Mutating a minibinder against a LuxR family regulator

The target was a LuxR family transcriptional regulator from Actinomycetes.

Target sequence: MSTQDASSPRTTRIIIVDDDPIVREVLTTALGSETDIEVIATAANGAEAVDVVHARTVDVVLMDVQMPVLDGVAATSRILALGGGTRVLLLTTFDDDSFLDGGLAAGASGFLLKTTPPERIAEAIRTVRAGGKVLSPGPTSRVLDRYVRGQSPRVASTEDLDLSEREQEVLRLLCQARTNHQIARRMNIADTTVKTHVSSIMRKMGVGNRLEIVVEAHRRGLGG

Starting binder: MDELRRYFYRMKYLYIGAKSSNSEKYEKMLKEEIEIFNDKISPEFRKKIAEFSPEEKRIFRELARELEPKYPEYSELFRILREV

Co-folded model of the target and the binder:
Amino acid sequence: MSTQDASSPRTTRIIIVDDDPIVREVLTTALGSETDIEVIATAANGAEAVDVVHARTVDVVLMDVQMPVLDGVAATSRILALGGGTRVLLLTTFDDDSFLDGGLAAGASGFLLKTTPPERIAEAIRTVRAGGKVLSPGPTSRVLDRYVRGQSPRVASTEDLDLSEREQEVLRLLCQARTNHQIARRMNIADTTVKTHVSSIMRKMGVGNRLEIVVEAHRRGLGG
Amino acid sequence: MDELRRYFYRMKYLYIGAKSSNSEKYEKMLKEEIEIFNDKISPEFRKKIAEFSPEEKRIFRELARELEPKYPEYSELFRILREV
Repeated sequence: MSTQDASSPRTTRIIIVDDDPIVREVLTTALGSETDIEVIATAANGAEAVDVVHARTVDVVLMDVQMPVLDGVAATSRILALGGGTRVLLLTTFDDDSFLDGGLAAGASGFLLKTTPPERIAEAIRTVRAGGKVLSPGPTSRVLDRYVRGQSPRVASTEDLDLSEREQEVLRLLCQARTNHQIARRMNIADTTVKTHVSSIMRKMGVGNRLEIVVEAHRRGLGG
Repeated sequence: MDELRRYFYRMKYLYIGAKSSNSEKYEKMLKEEIEIFNDKISPEFRKKIAEFSPEEKRIFRELARELEPKYPEYSELFRILREV
């Protein structure tokens, strides 16, 4: 066996996921001009991205965070749950703490701002393909700050939150990036009942939106 | 504000595309996007742009400097972008 068979240089197979067709087209052209990168597909939302990764060999997903249907944080969770070794590099228009923390909790390999030039995005793809992690300078500082402050002893259970059995199951499914409708179907309860549980979880965890639930669960060791 | 930020990033990507082998297509789309932004100028528009991050402001100031010579009919828009 040659030493190149297991580590042979080959193109990195990526998909580009963004709800704006202009972003998809321009990035496909710019990144596709790199000799070691192949854009094999694009997707307009997270659900399409999950389908592509499920059906094809994808090394890196370059994915916008805020999208309709299924956002990039939720899509990251689902892609990584497929277990195929696909890495996710998130691309965002603004450095929102809830998306940054949620993306880290979901297991993204990196974050870049959409201000990042295509050549720097290509470098990030190579780093992530090689197993590294990548953050733009601004997000890097804030991640380190939150990581240091969030490194409390983990509580391996929900007992200090006073979550009911129903609320615990809803939390588990939220951390798997399930929508309220999907949760309702899995638990055989009404969509409105799920909304009530999500609101109760938010109150008990002291957070203000759904994405913050996932981040706080991760901080407490409850998402895994 | 998310919509306004989206329009700025679209303009940036169109400019990148206009510099590529498909520049005529993206040039047309870029001009259309600039015209849309020009029609949105208002005191609220200026206030919302001022809330962008320093990195975003730097990128959009650079973009404005590059576009203004090509589209002088929209100089007021580009002046506003340079001033944020």

Every structure and effect described here was predicted, and none was measured.

The first mutant was Ile16Lys/Tyr26Phe. Binder Ile16 rested against target Val26 and Pro118, while Tyr26 touched target Val26 and hydrogen-bonded to Glu25. The pair was predicted to be strongly affinity-reducing. The mutant could not be placed reliably, perhaps because lysine brought charge to a nonpolar patch, although neither mutation was tested alone.

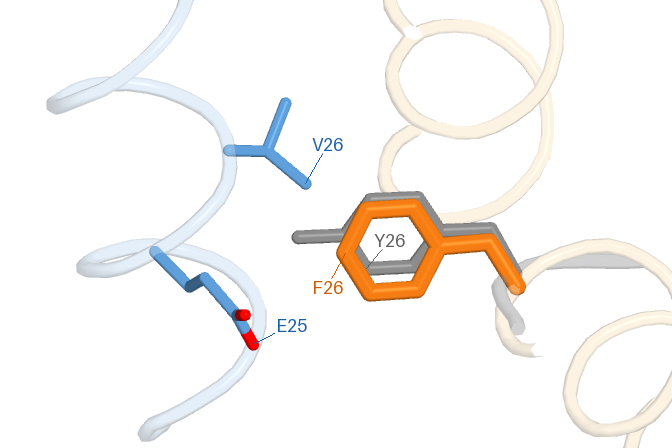
Tyr26Phe overlaid on the parent pose near target Glu25 and Val26, with the old side chain gray, the new orange and target residues blue. The close-ups each come from a single predicted structure, whose polar contacts are dashed; the text counts only contacts that most of the models share.

Arg5Tyr/Arg6Tyr/Lys12Thr/Glu56Ser came next. Binder Arg5 and Lys12 touched target Thr93 and Thr115 respectively, Arg6 grazed target Asp19 and Asp20, and Glu56 grazed target Thr93 and Phe94. Modelling suggested far poorer binding. No dependable pose emerged, and removing positive charges near the target's aspartates may have contributed.

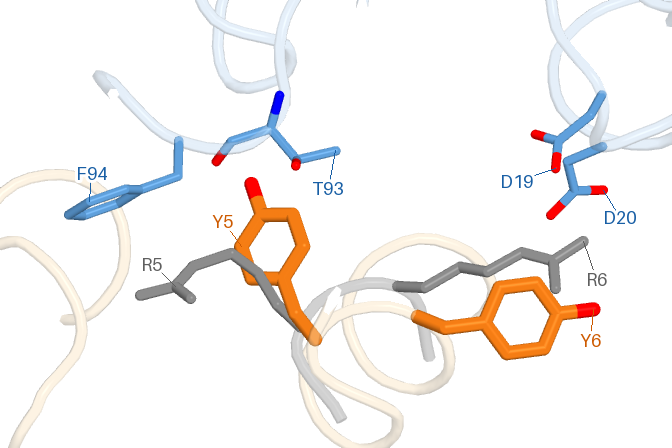
Arg5Tyr and Arg6Tyr overlaid on the parent pose, with target Asp19, Asp20, Thr93 and Phe94.

Ser53Pro changed a loop serine that only brushed target Phe94. Predicted affinity rose above that of the parent sequence, and the mutation was kept. Proline settled against Phe94, plausibly offering the aromatic ring more nonpolar surface while stiffening the binder loop.

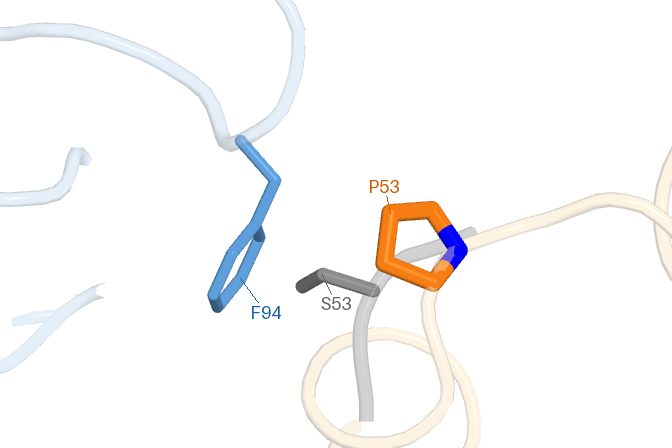
Ser53Pro beside target Phe94.

In Lys12Trp/Ile16His/Ser20Tyr/Tyr26Phe, the outgoing lysine and serine had skimmed target Thr115 and Thr29 respectively. The isoleucine had touched target Val26 and Pro118, and the tyrosine Glu25 and Val26. Together the mutations shifted computed binding favorably, and all joined the parent sequence. Trp12 lay against target Thr115, Phe26 added target Thr29, and His16 made little contact. Tyr20 reached target Ala30, Pro118 and Glu119 and hydrogen-bonded to Glu34. Broader aromatic coverage may have helped, but no single mutation could be credited.

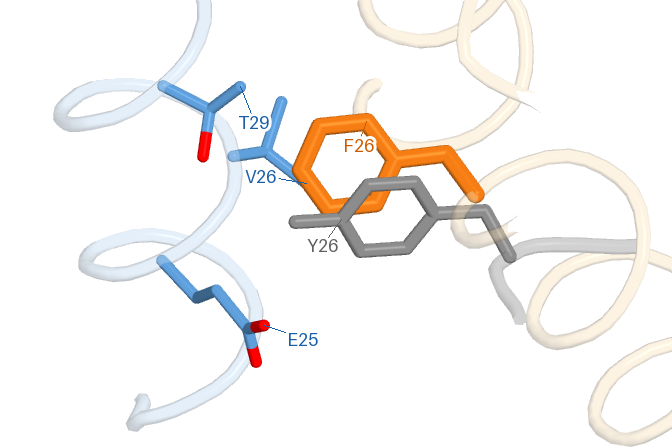
Tyr26Phe with target Glu25, Val26 and Thr29.

Ser21Asn/Phe26Leu/Glu33Met/Glu56Trp replaced a serine just reaching target Thr29 and Ala30, the phenylalanine on target Glu25, Val26 and Thr29, and glutamates on target Ile22 and Phe94. The binder was expected to hold on much more loosely. Asn21 gained closer contact, but Leu26 retained only target Val26, and Met33 and Trp56 found no stable partners. Those losses probably outweighed the gain.

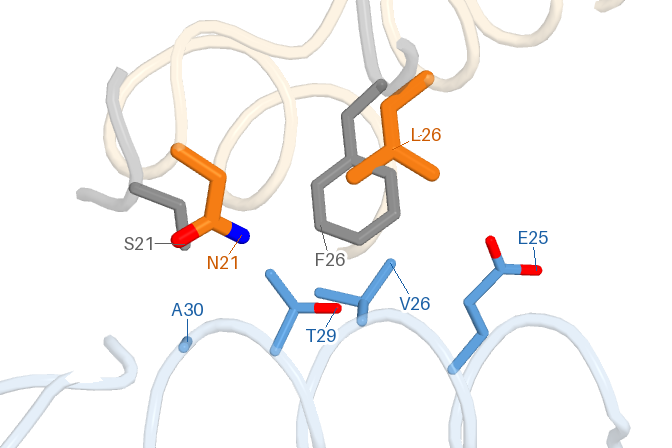
Phe26Leu and Ser21Asn with target Glu25, Val26, Thr29 and Ala30.

Tyr9Phe/Ile59Val altered a tyrosine on target Lys114 and Thr115 and an isoleucine on target Phe94 and Thr115. The prediction was affinity-neutral, so the parent sequence stayed. Phe9 kept its contacts and added target Thr93, while Val59 lost target Phe94. The tyrosine hydroxyl seemed dispensable, though opposing effects could have cancelled.

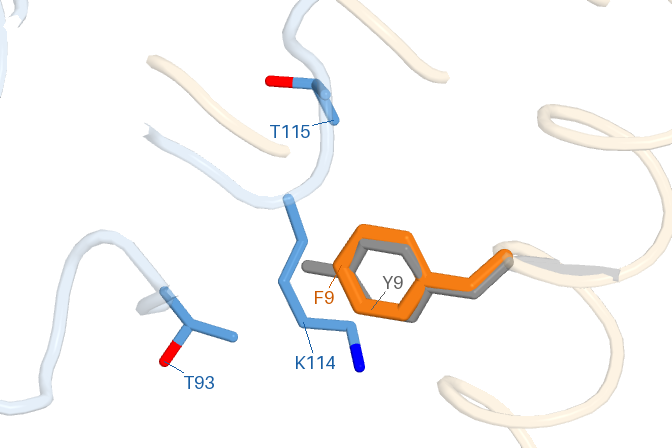
Tyr9Phe with target Thr93, Lys114 and Thr115.

Leu14Lys replaced a first-helix leucine lying against target Ile22 and Val26. The calculation pointed to much poorer binding. Lysine kept Ile22 but lost Val26, and its charge was probably a poor match for this hydrophobic face of the target helix.

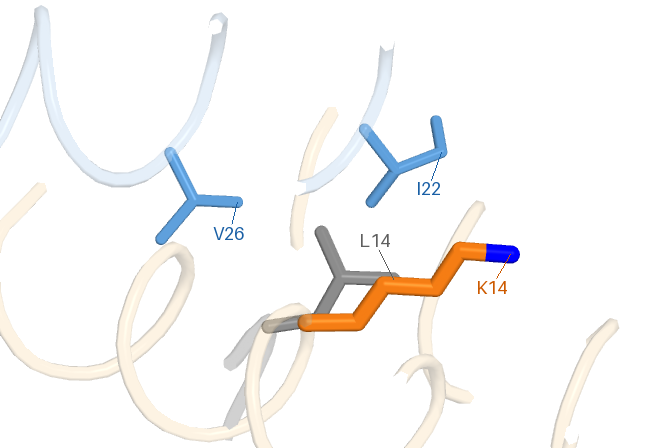
Leu14Lys with target Ile22 and Val26.

Trp12Tyr/Tyr20Ser changed the tryptophan on target Thr115 and the tyrosine spanning target Ala30, Glu34, Pro118 and Glu119. Modelled affinity stayed about level, and the pair was not adopted. Tyr12 hydrogen-bonded to the backbone of target Thr115, while Ser20 had no lasting contact. Either the new bond compensated, or binder Tyr20 mattered less than its footprint implied.

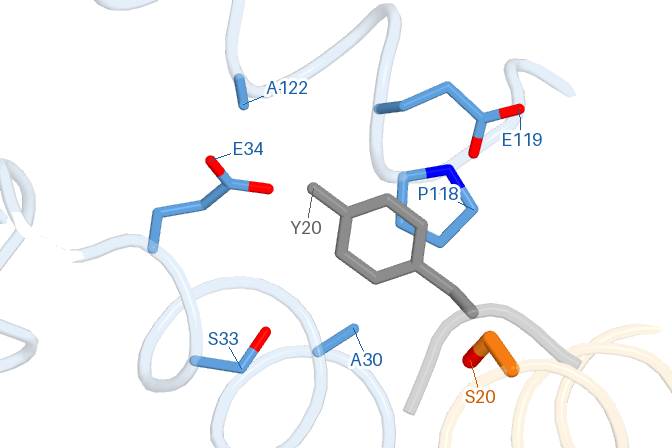
Tyr20Ser with target Ala30, Glu34, Pro118 and Glu119.

Tyr9Trp/Trp12Gln changed two aromatics on target Thr115, the first of which also touched Lys114. Placed in the parent sequence, they shifted predicted binding unfavorably. Trp9 kept its partners and added target Thr93, but Gln12 hardly reached Thr115. Binder Arg6 also lost its salt bridge to target Asp20, and binder Tyr13 left target Val26, suggesting that the first helix sat less well.

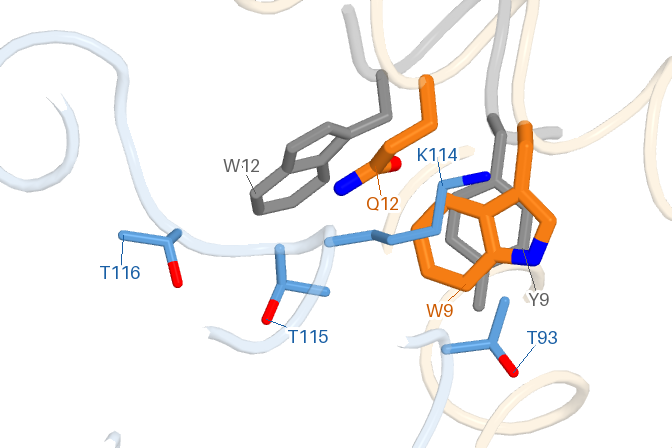
Tyr9Trp and Trp12Gln with target Thr93, Lys114, Thr115 and Thr116.

Ser21Thr/Phe37Leu changed the serine skimming target Thr29 and Ala30 and a second-helix phenylalanine with no regular target contact. The binder was predicted to hold on more tightly, and both mutations were carried forward. Thr21 fitted against both target residues, binder Trp12 gained target Pro117, and Leu37 remained off the interface. Threonine's extra methyl may have filled a gap, although an indirect effect of Leu37 was also possible.

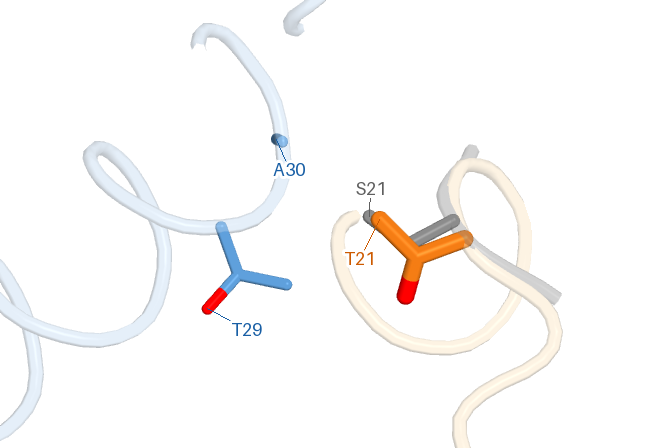
Ser21Thr with target Thr29 and Ala30.

Glu56Lys reversed the charge of a fourth-helix residue lying on target Phe94, close to Asp95. It was computed to be strongly affinity-reducing. Lysine formed a salt bridge with Asp95 but left Phe94, and binder Pro53 lost contact with target Asp95. The packing around this target loop was apparently worth more than the charge pair.

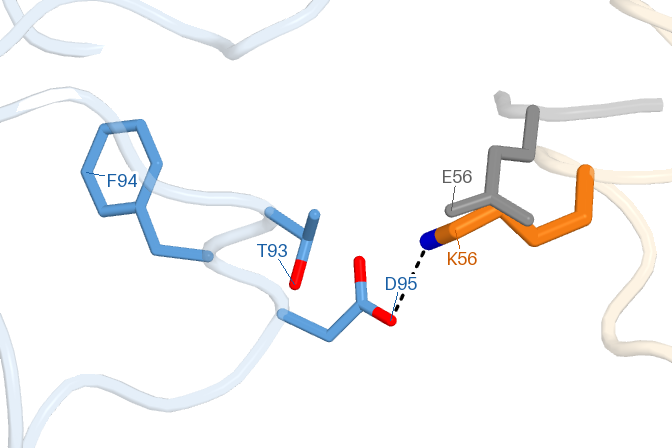
Glu56Lys with target Thr93, Phe94 and Asp95.

Trp12Met/Leu14Tyr/Phe26His/Ile59Val ranged across the interface. On the target, the tryptophan had covered Thr115 through Pro117, the leucine Ile22 and Val26, the phenylalanine Glu25, Val26 and Thr29, and the isoleucine Phe94 and Thr115. Modelling suggested poorer binding. Tyr14 and His26 kept their contacts, and His26 added a hydrogen bond to target Glu25. However, Met12 and Val59 retained only target Thr115, which may explain the decline.

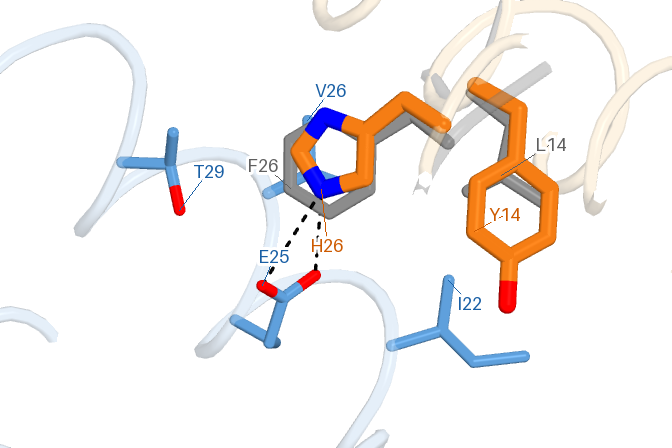
Phe26His and Leu14Tyr with target Ile22, Glu25, Val26 and Thr29.

Tyr20Val removed the side chain contacting target Ala30, Glu34, Pro118 and Glu119. Predicted affinity remained roughly level with the parent sequence, which was retained. Valine merely brushed Glu119, so the tyrosine's contacts, hydrogen bond included, probably added little.

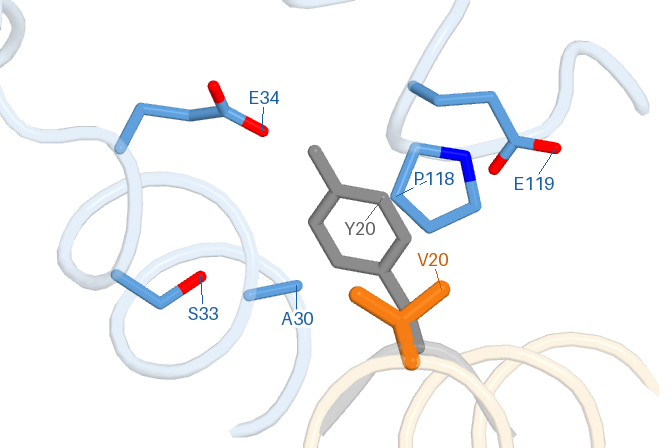
Tyr20Val with target Ala30, Glu34, Pro118 and Glu119.

Phe26Leu, this time alone, replaced the ring on target Glu25, Val26 and Thr29. It left computed binding about where it was and was not kept. Leucine held target Val26 and Thr29, while binder Met29 picked up target Ile22 and Glu25. This mutation alone was therefore unlikely to explain the large drop seen earlier in combination.

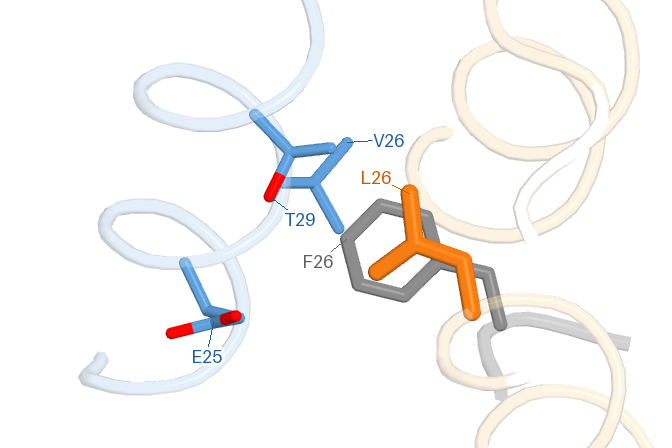
Phe26Leu with target Glu25, Val26 and Thr29.

Leu14Arg/Tyr20Leu replaced the leucine on target Ile22 and Val26 and the tyrosine on target Ala30, Glu34, Pro118 and Glu119. The binder was expected to grip far more loosely. Leu20 kept only target Ala30. Arg14 left target Val26 and paired with target Asp20, while binder Arg6 lost its salt bridges. Since position 20 had tolerated valine, the charge at 14 was the likelier cause.

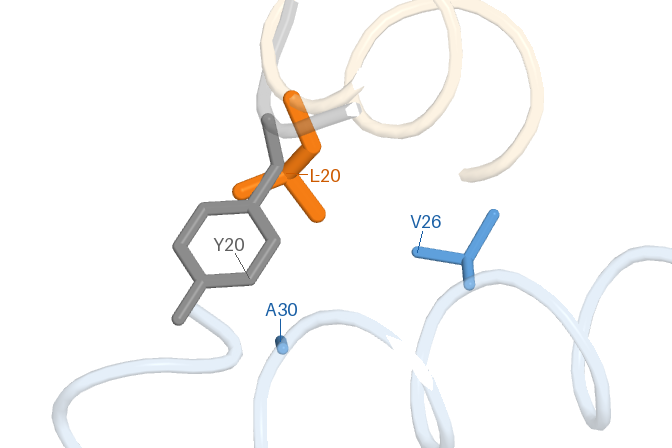
Tyr20Leu with target Val26 and Ala30, the old binder overlaid on the new pose.

The best design carried Lys12Trp/Ile16His/Ser20Tyr/Ser21Thr/Tyr26Phe/Phe37Leu/Ser53Pro. It had a confidently modelled interface and was predicted to bind far better than the starting binder.

Final sequence: MDELRRYFYRMWYLYHGAKYTNSEKFEKMLKEEIEILNDKISPEFRKKIAEFPPEEKRIFRELARELEPKYPEYSELFRILREV

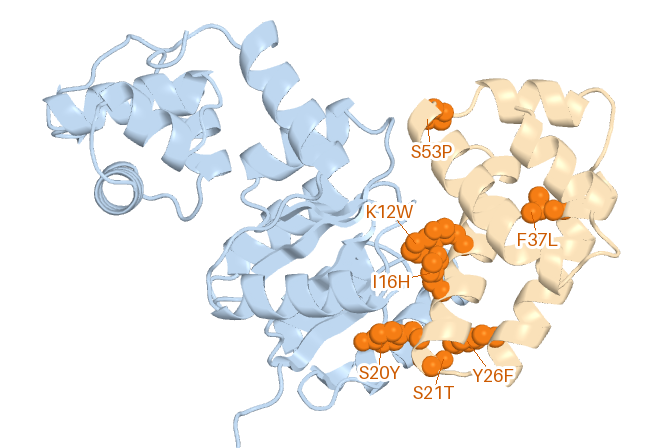
The final complex, with the target pale blue, the binder pale orange and mutated side chains as orange spheres.

Overall, the predictions favored nonpolar contact along the target helix from Ile22 to Ala30, with binder Leu14, phenylalanine or leucine at 26, and possibly Thr21. Against the target loop from Lys114 to Pro117, they favored aromatics: tyrosine or phenylalanine at binder position 9 and tryptophan or tyrosine at 12, alongside the unmutated Tyr13. Around target Phe94 they preferred binder Pro53 and Glu56. Binder Arg5, Arg6 and Arg10 paired with target aspartates, though none was tested alone, and binder position 20 was permissive.

The predictions argued against positive charge at binder position 14, lysine at 56 and, less certainly, flexible nonaromatic residues at 12. A new salt bridge did not pay when existing contacts were lost along with it.